Side-chain substitutions in a minibinder against a bacterial acetyltransferase

How does a protein grip a surface that offers few side chains to hold? The site considered here, on a bacterial GCN5-related N-acetyltransferase, combines a glycine-rich loop, several positively charged residues and a nonpolar stretch of helix. Any polar group that a binder covers loses its water, a cost that new interactions have to repay.

The target sequence is: MQKTFNFDSFNLSLKELDSKEDLLDDDFEFTKLEIAEFLKENLGRYGDPLEDIINSIDYAFSKDKGKGGFVLVLYNAERITGSVVVNDTGMEGYIPEHVLVYIAVDKDCRGKGIGSNLLKETISRCNGDISLHVEYDNPARKLYEKLGFKSKYAEMRYKS

The starting binder, 69 residues with three helices, is: SKYEGESFKNVEEAFEKFLEMFKDDIEKIPEEEREIYKENLRESIKETIKEEGKVTYDNALVILGDLFI

A model of the two together, with the target as the first chain:
């Protein structure tokens, strides 16, 4: 386990959601929509339409063979302060087992170690390789590289 | 990196050095948010020195990335 950080020192709780039924746990009071809206707001210019974020969460909760993932939510009694969405690819080797789709920390809480430790927590919960996309101009690349991510390929997209 | 191996035990010395090191990255932050990020950077340096006795280049890379997640 790579993580030794204690979110309790920031008065934050961490919840792992592996299915939509986990949203109904007694100790969790946020909805799927609230999680998606948090991500939309805090990803800023690196974000996606709200529908895409919701779809990624639904995918993480899928029970279909080869699909799935998990969602992490950092929160206190009042609000969400961080979140992660991981999607499983159903592949291995030539395509990593996991995709880190979204990670965001509340804009007012950045620079305090919360994000880097949320990322370490994410890595520790993945069983296999992880890929992600990050814009070339995003300084978060330096953190990903420090934690062992390496960029080998440019992404190319064909628009039909 | 030319900064590898550097460490600091003084908060203000480290802060000034990291501002220089990350100048271009900080300029990517919307102007109205820069002072909050700089204040958070100073606090992260202060906490690291308190907990570890110094702040290093490796700490700086983590602190920088954490500002943009």
């Amino acid at each position: 386990m790579q993580k030794t950080f204690n979110f309790d020192s920031f008065n934050l709780s961490l919840k792992e959601l592996d299915s939509k039924e986990d949203l109904l746990d007694d100790d969790f009071e946020f909805t799927k929509l609230e999680i998606a809206e948090f991500l939309k707001e805090n990803l800023g210019r690196y974000g996606d339409p709200l529908e895409d974020i919701i779809n990624s969460i639904d995918y993480a909760f899928s029970k279909d063979k080869g699909k799935g993932g998990f969602v992490l939510v950092l929160y206190n009694a009042e609000r969400i302060t961080g979140s992660v969405v991981v999607n499983d690819t159903g592949m291995e080797g030539y395509i990593p087992e996991h995709v880190l789709v979204y990670i965001a920390v509340d804009k007012d809480c950045r620079g305090k170690g919360i994000g880097s430790n949320l990322l370490k927590e994410t890595i520790s919960r993945c069983n296999g390789d992880i890929s992600l996309h990050v814009e070339y101009d995003n300084p978060a690349r330096k953190l990903y590289e420090k934690l062992g991510f390496k960029s080998k390929y440019a992404e190319m997209r064909y628009k039909s | 990196s030319k900064y590898e191996g550097e460490s600091f035990k003084n908060v203000e010395e480290a802060f000034e050095k990291f501002l220089e090191m990350f100048k271009d990255d900080i300029e990517k932050i919307p102007e109205e948010e820069r002072e909050i990020y700089k204040e958070n950077l100073r606090e992260s340096i202060k906490e690291t020195i308190k907990e570890e006795g110094k702040v290093t280049y490796d700490n700086a890379l983590v602190i920088l990335g954490d500002l943009f997640i």

All structures and binding changes here are computed by a model rather than measured. Substitutions always refer to the binder, and residues numbered above 100 always belong to the target.

At the start, binder Asp66 hydrogen-bonds to the target backbone at Gly111, Lys112, Gly113, Gly115 and Ser116. Binder Tyr37, Asn40 and Ser44 bond to the same loop, while Val62, Phe68 and Ile69 cover nonpolar surface. Binder Asp25 and Asp58 form salt bridges with target Lys142 and Lys146, respectively.

Swapping in L41F is predicted to strengthen binding. Leu41, in the binder's second helix, has no steady target contact, and the phenylalanine only grazes Gly111. Binder Tyr37 gains packing against Arg110, and Asn40 against Lys112, so the benefit may be indirect. L41F is carried forward.

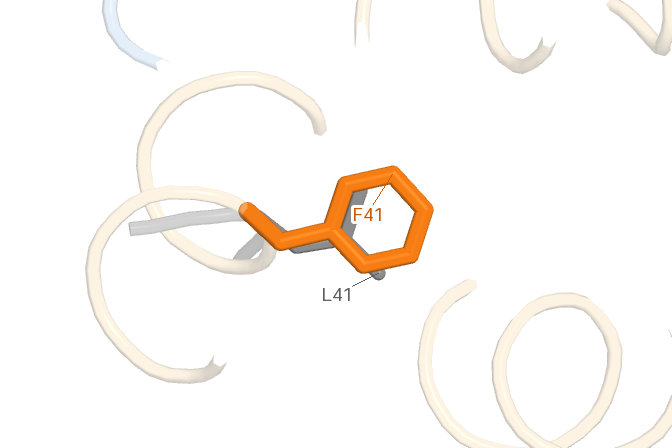
L41F is shown with the old side chain gray and the new one orange; target residues, blue in other close-ups, are too distant to be drawn. Dashes in these pictures mark polar contacts in a single prediction; the description keeps to bonds found in a majority of the models.

Versus the best design so far, the S44L variant is predicted to be the weaker binder. Ser44, in the second helix, hydrogen-bonds to the backbone of target Gly111, which a leucine side chain cannot do. The variant has no reliable pose, however, so the cause is uncertain. Serine stays.

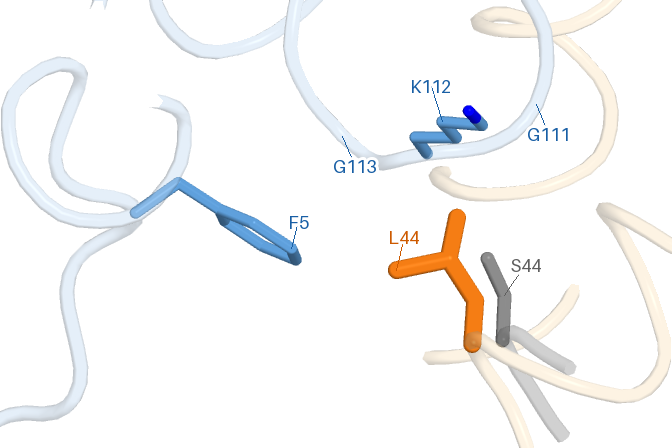
S44L is shown with target Phe5, Gly111, Lys112 and Gly113.

Against the target, N40Y+I69P is expected to perform far worse than the best design so far. Binder Asn40 bonds to the Arg110 backbone, while the terminal Ile69 lies against Ile103, Gly115 and Leu143. Tyrosine adds bulk and proline restricts the backbone, but with no dependable pose neither can be singled out. Both are dropped.

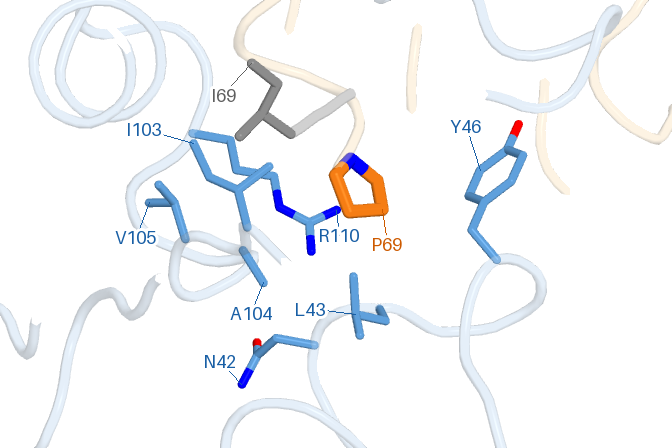
I69P is shown with target residues including Ile103, Val105 and Arg110.

Per the model, D25S+S44L probably impairs recognition of the target. Asp25, in the first helix, rests on target Pro139 and pairs with Lys142, and serine lacks the charge for that pairing. The pose is uncertain and S44L already hurts this design alone, so the cost of D25S is unknown. Neither is kept.

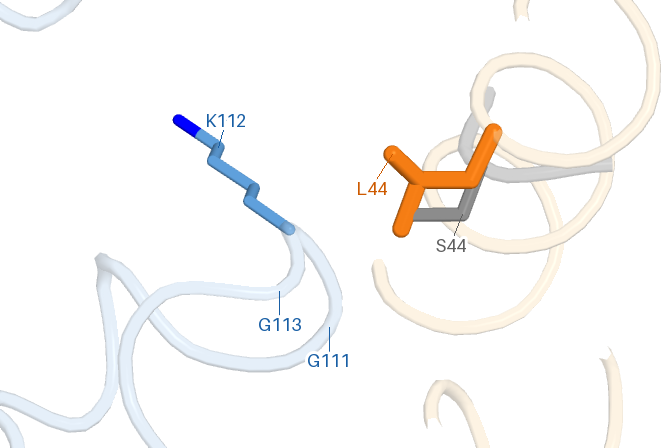
S44L is shown beside target Gly111, Lys112 and Gly113.

The prediction for F41L+S44R is a setback. Arg44 lies against target Lys112 in place of serine's bond to Gly111, and position 41 loses its faint contact. Binder Asp66 gains a bond to Ser116 but loses those to the backbone of Gly111, Lys112 and Gly115, suggesting a looser hold on the loop. The pair is discarded.

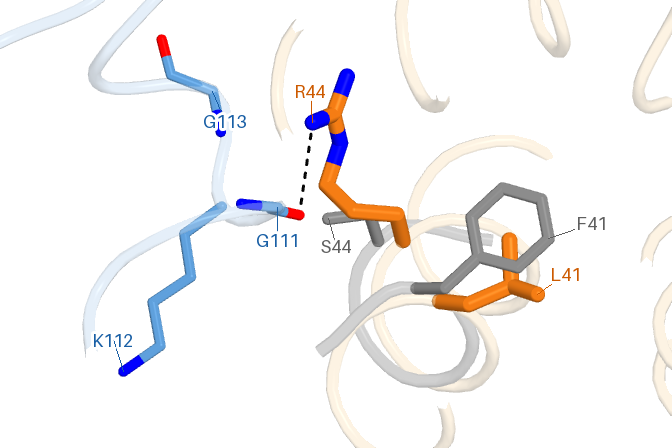
F41L+S44R is shown with target Gly111, Lys112 and Gly113.

L64W, in the binder's third helix, strongly disfavors modelled binding. Leu64 sits against target Pro139 and Lys142. The tryptophan variant cannot be placed with confidence, plausibly because its large indole ring has no room beside that target helix. Leucine is retained.

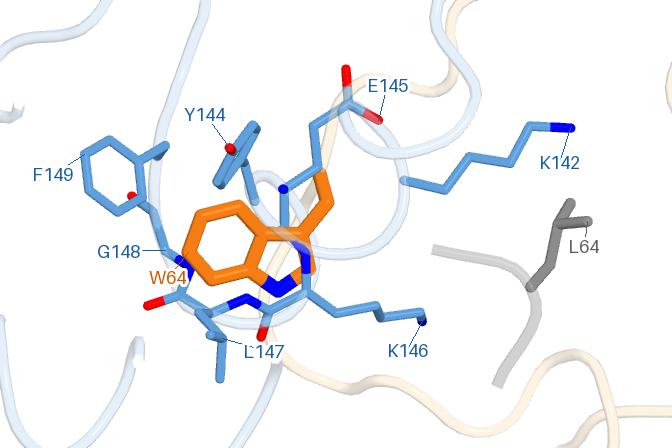
L64W is laid onto the earlier design's pose, near target Lys142, Glu145 and Lys146.

Swapping in E6L+D58E is expected to leave binding about the same. Position 6, in a binder loop, has no steady target contact with either residue. In the third helix, Glu58 loses the salt bridge that aspartate makes with target Lys146, which suggests that this bridge contributes little. Neither substitution is adopted.

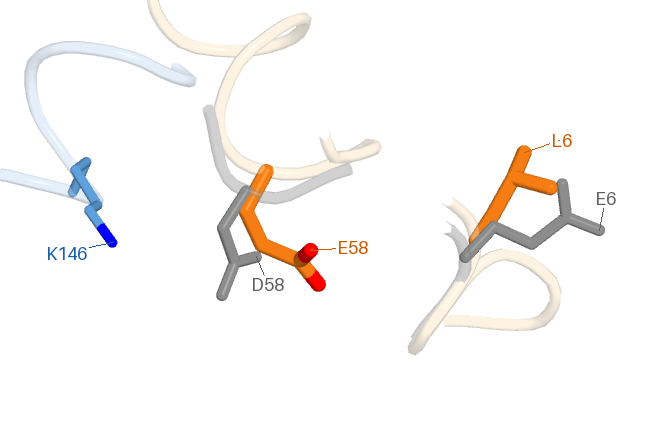
E6L+D58E is shown with target Lys146.

Compared with the best design so far, I36L+V62I is the stronger predicted binder. Position 36 only brushes target Asp108 before and after. Ile62 keeps valine's contacts with Leu143 and Lys146, and its extra carbon may fill that space better, though the two substitutions are not tested separately. Both are kept, even though binder Tyr37 loses its bond to Arg110 and Ile69 its contact with Ile103.

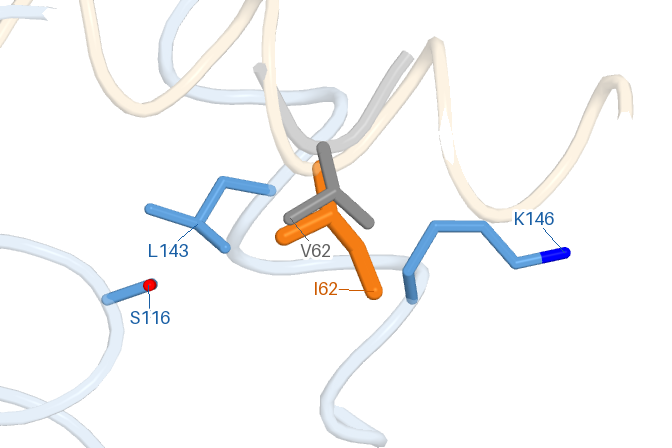
V62I is shown with target Ser116, Leu143 and Lys146.

In the model, the S44L+L64I form performs better than the best design so far. Leu44 trades the Gly111 hydrogen bond for packing against target Lys112. Ile64 only skims Pro139 and Lys142, while binder Phe22 now reaches Lys142 and Asp66 exchanges some contact with Gly111 for a bond to Ser116. Since S44L was unfavorable earlier, its effect may depend on the surrounding sequence, or L64I may outweigh it. Both go forward.

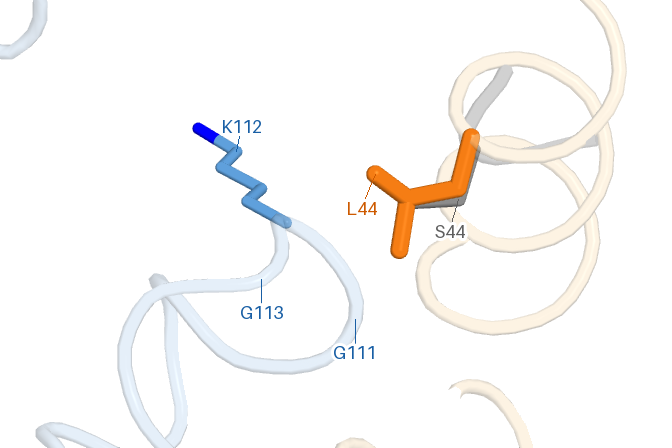
S44L is shown next to target Gly111, Lys112 and Gly113.

According to the model, L36K+D66Y severely impairs recognition. Binder Leu36 hardly meets target Asp108, whereas Asp66 bonds along the backbone from Gly111 to Ser116. A small carboxylate suits the exposed amide groups where a helix begins, making tyrosine the likelier culprit, although there is no trustworthy pose to confirm it. The pair is rejected.

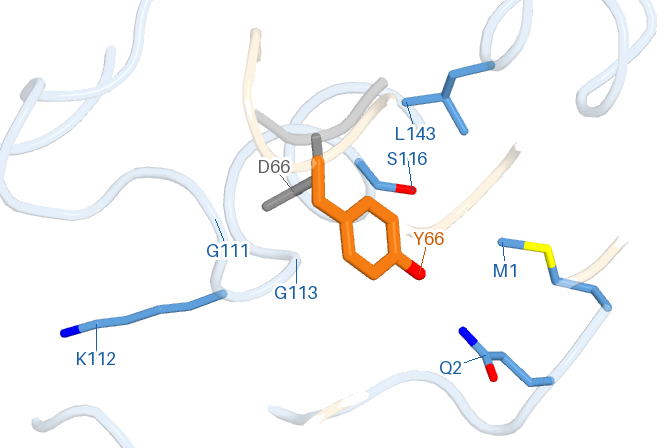
D66Y is shown with target residues including Gly111, Gly113, Ser116 and Leu143.

The computed verdict on I63F is an improvement. Neither isoleucine nor phenylalanine at this third-helix position makes steady contact with the target, so the contacts do not explain the gain. I63F joins the best design so far.

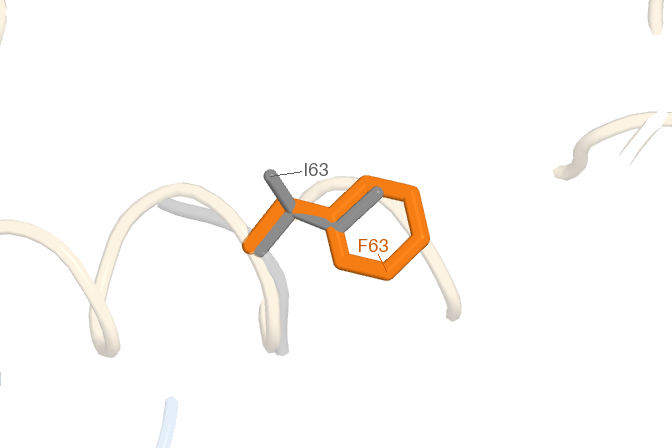
I63F is shown with no target residue near enough to draw.

F41M+D66L, within the binding region, disfavors predicted binding. Met41 grazes target Gly111 just as phenylalanine does. Leu66 lies against Gly115, Ser116 and Leu143 but makes none of aspartate's hydrogen bonds, and binder Leu67 loses contact with Gly111. Nonpolar packing seems a poor replacement for bonding to this backbone. Neither substitution is kept.

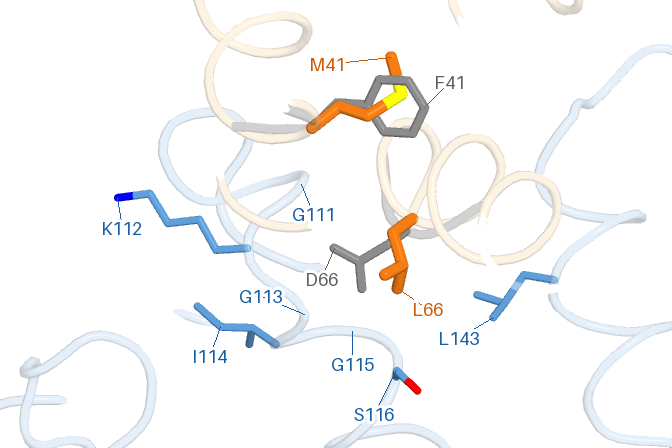
F41M+D66L is shown with target Gly111 through Ser116 and Leu143.

Swapping in Y37D+N40Q is predicted to weaken binding greatly. From the second helix, Tyr37 bonds to the backbone of target Lys107 and lies along Lys107 and Arg110, while Asn40 bonds to the Arg110 backbone. Shortening one side chain and lengthening the other may spoil both fits, though no firm pose emerges. Both are dropped.

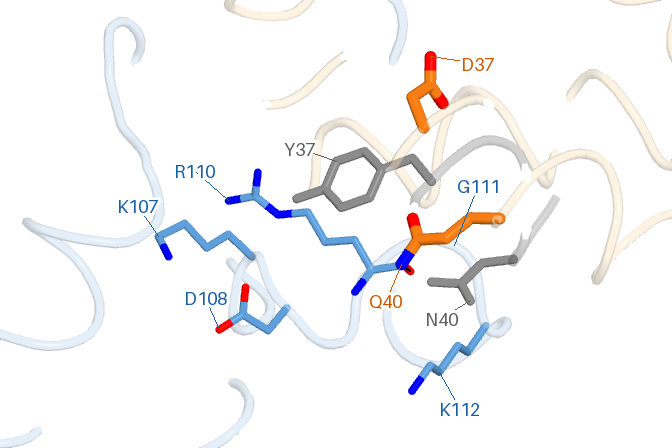
Y37D+N40Q is shown with target Lys107, Asp108, Arg110, Gly111 and Lys112.

Next to the best design so far, L44R+I62L is computed to be the weaker binder. Arg44 keeps leucine's contacts with target Gly111 and Lys112 but brings positive charge to an already basic loop. Leu62 no longer reaches Leu143, and binder Asp66 loses a bond to Ser116. Any of these could contribute, and the pair is set aside.

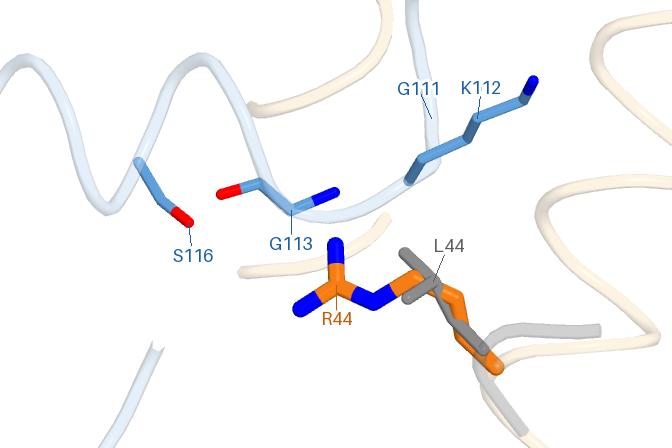
L44R is shown with target Gly111, Lys112, Gly113 and Ser116.

Against the target, the F41L form is expected to perform on a par with the best design so far. Either residue only brushes target Gly111. Phenylalanine's earlier advantage is not apparent in this altered sequence, a reminder that a substitution's value can shift with its surroundings. Phe41 stays.

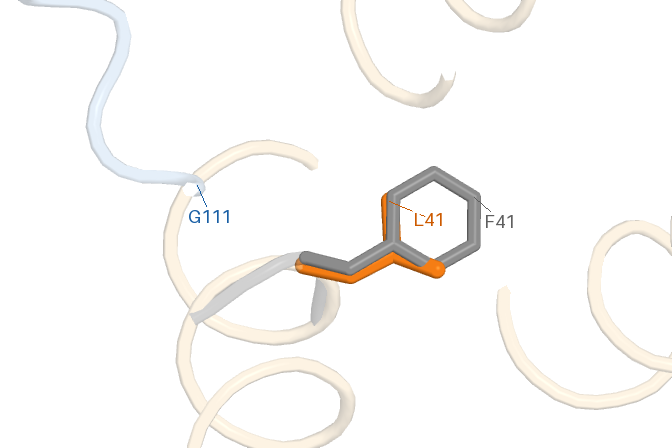
F41L is shown with target Gly111.

Per the model, Y37N+I62M probably leaves recognition intact. Asn37 keeps the bond to the target's Lys107 backbone but loses the ring's packing. Met62 extends to Leu147, and binder Glu33 gains contact with Lys107 and a salt bridge with Arg110. Gains and losses may cancel, and the pair is not adopted.

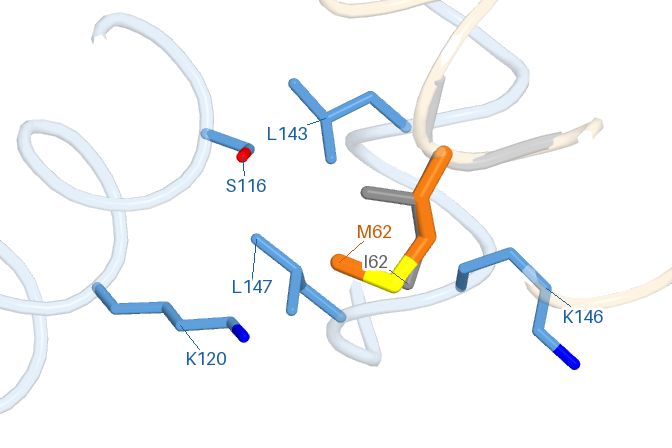
I62M is shown with target Ser116, Lys120, Leu143, Lys146 and Leu147.

The prediction for G65A+L67F is a large setback. In the third helix, Gly65 lies lightly against target Pro139, Ala140 and Leu143, and alanine packs against Leu143. Phe67 meets Arg110 instead of Gly111. Despite some new contacts elsewhere, binder Phe22 and Tyr37 lose Lys142 and Lys107, respectively, so the added bulk may shift the binder. Both are discarded.

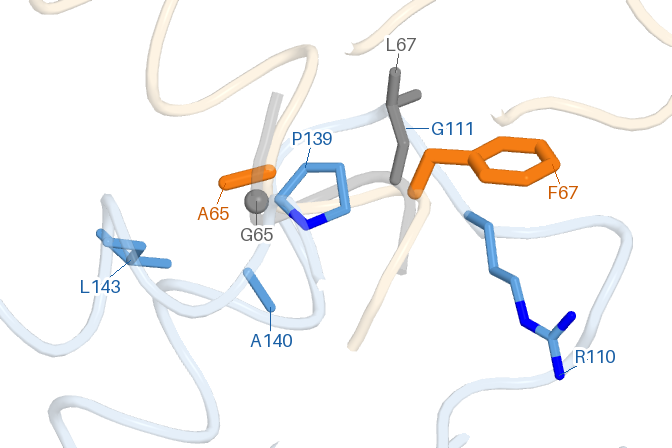
G65A+L67F is shown with target Arg110, Gly111, Pro139, Ala140 and Leu143.

K28R, in the binder's first helix, has a neutral influence on modelled binding. Lysine bonds to the backbone of target Asp137, whereas arginine forms a salt bridge with its side chain, and both rest on Pro139. Arginine also approaches target Arg45, whose like charge may offset the new attraction. Lysine stays.

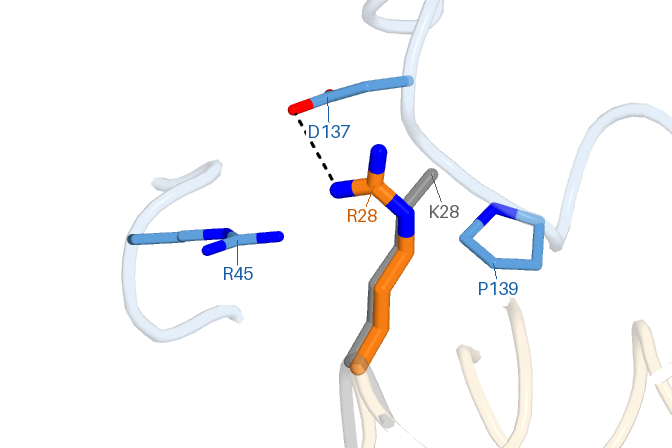
K28R is shown with target Arg45, Asp137 and Pro139.

Swapping in Y37Q+I69N is expected to give a far weaker binder. Gln37 keeps contact with target Arg110 but loses Lys107. Asn69 retains the backbone bond to Val105 and adds bonds to Arg110 and Tyr144, yet gives up packing against Gly115 and Leu143. Because losing the Tyr37 ring was tolerated alongside I62M, the polar residue at position 69 is the likelier cause. Neither is kept.

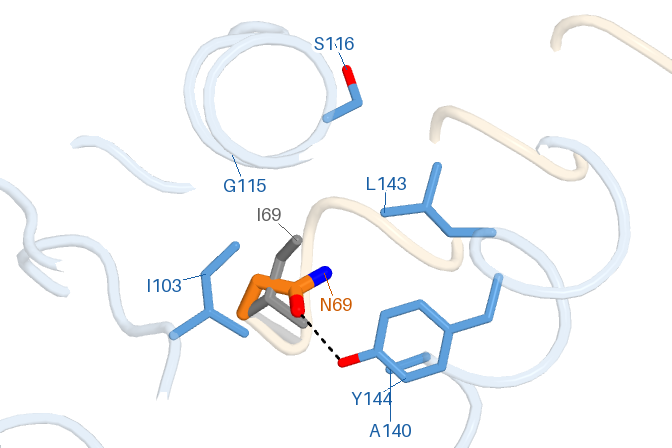
I69N is shown with target residues including Ile103, Gly115, Leu143 and Tyr144.

The best design overall carries I36L+L41F+S44L+V62I+I63F+L64I and is predicted to bind far better than the starting design, with a confidently modelled interface.

Its sequence is: SKYEGESFKNVEEAFEKFLEMFKDDIEKIPEEERELYKENFRELIKETIKEEGKVTYDNALIFIGDLFI

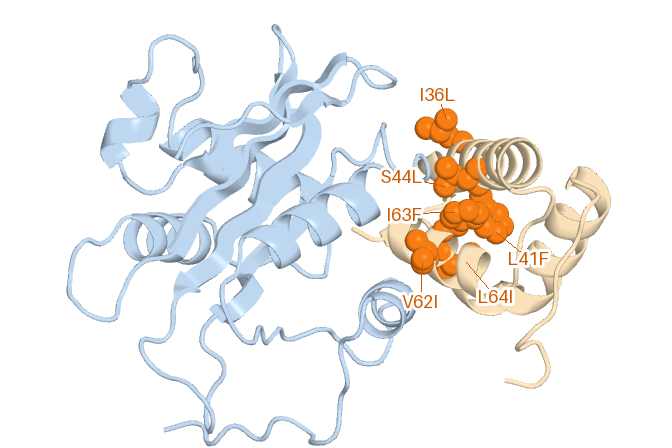
The final complex is shown with the target pale blue, the binder pale orange and the side chains that differ from the start as orange spheres.

For this target, the predictions favor a binder that meets the glycine-rich loop with hydrogen bonds, above all from a small carboxylate at position 66, supported by Asn40 and a hydrogen-bonding side chain at 37. Around target Leu143 they favor nonpolar residues such as binder Ile62 and Ile69, with Phe68 covering Pro139 and Ala140. Leu44 is favored only in the later design that includes Ile64. Phenylalanine helps at 63, and in some settings at 41, with little or no direct contact.

At the edge, the best design keeps Asp25 paired with target Lys142, but variants that lose a salt bridge at 58 or add one at 28 change little. The predictions disfavor tryptophan at 64 and, on the less certain evidence of paired substitutions, replacing Asp66, arginine at 44, proline or asparagine at 69, and extra bulk at 40, 65 or 67.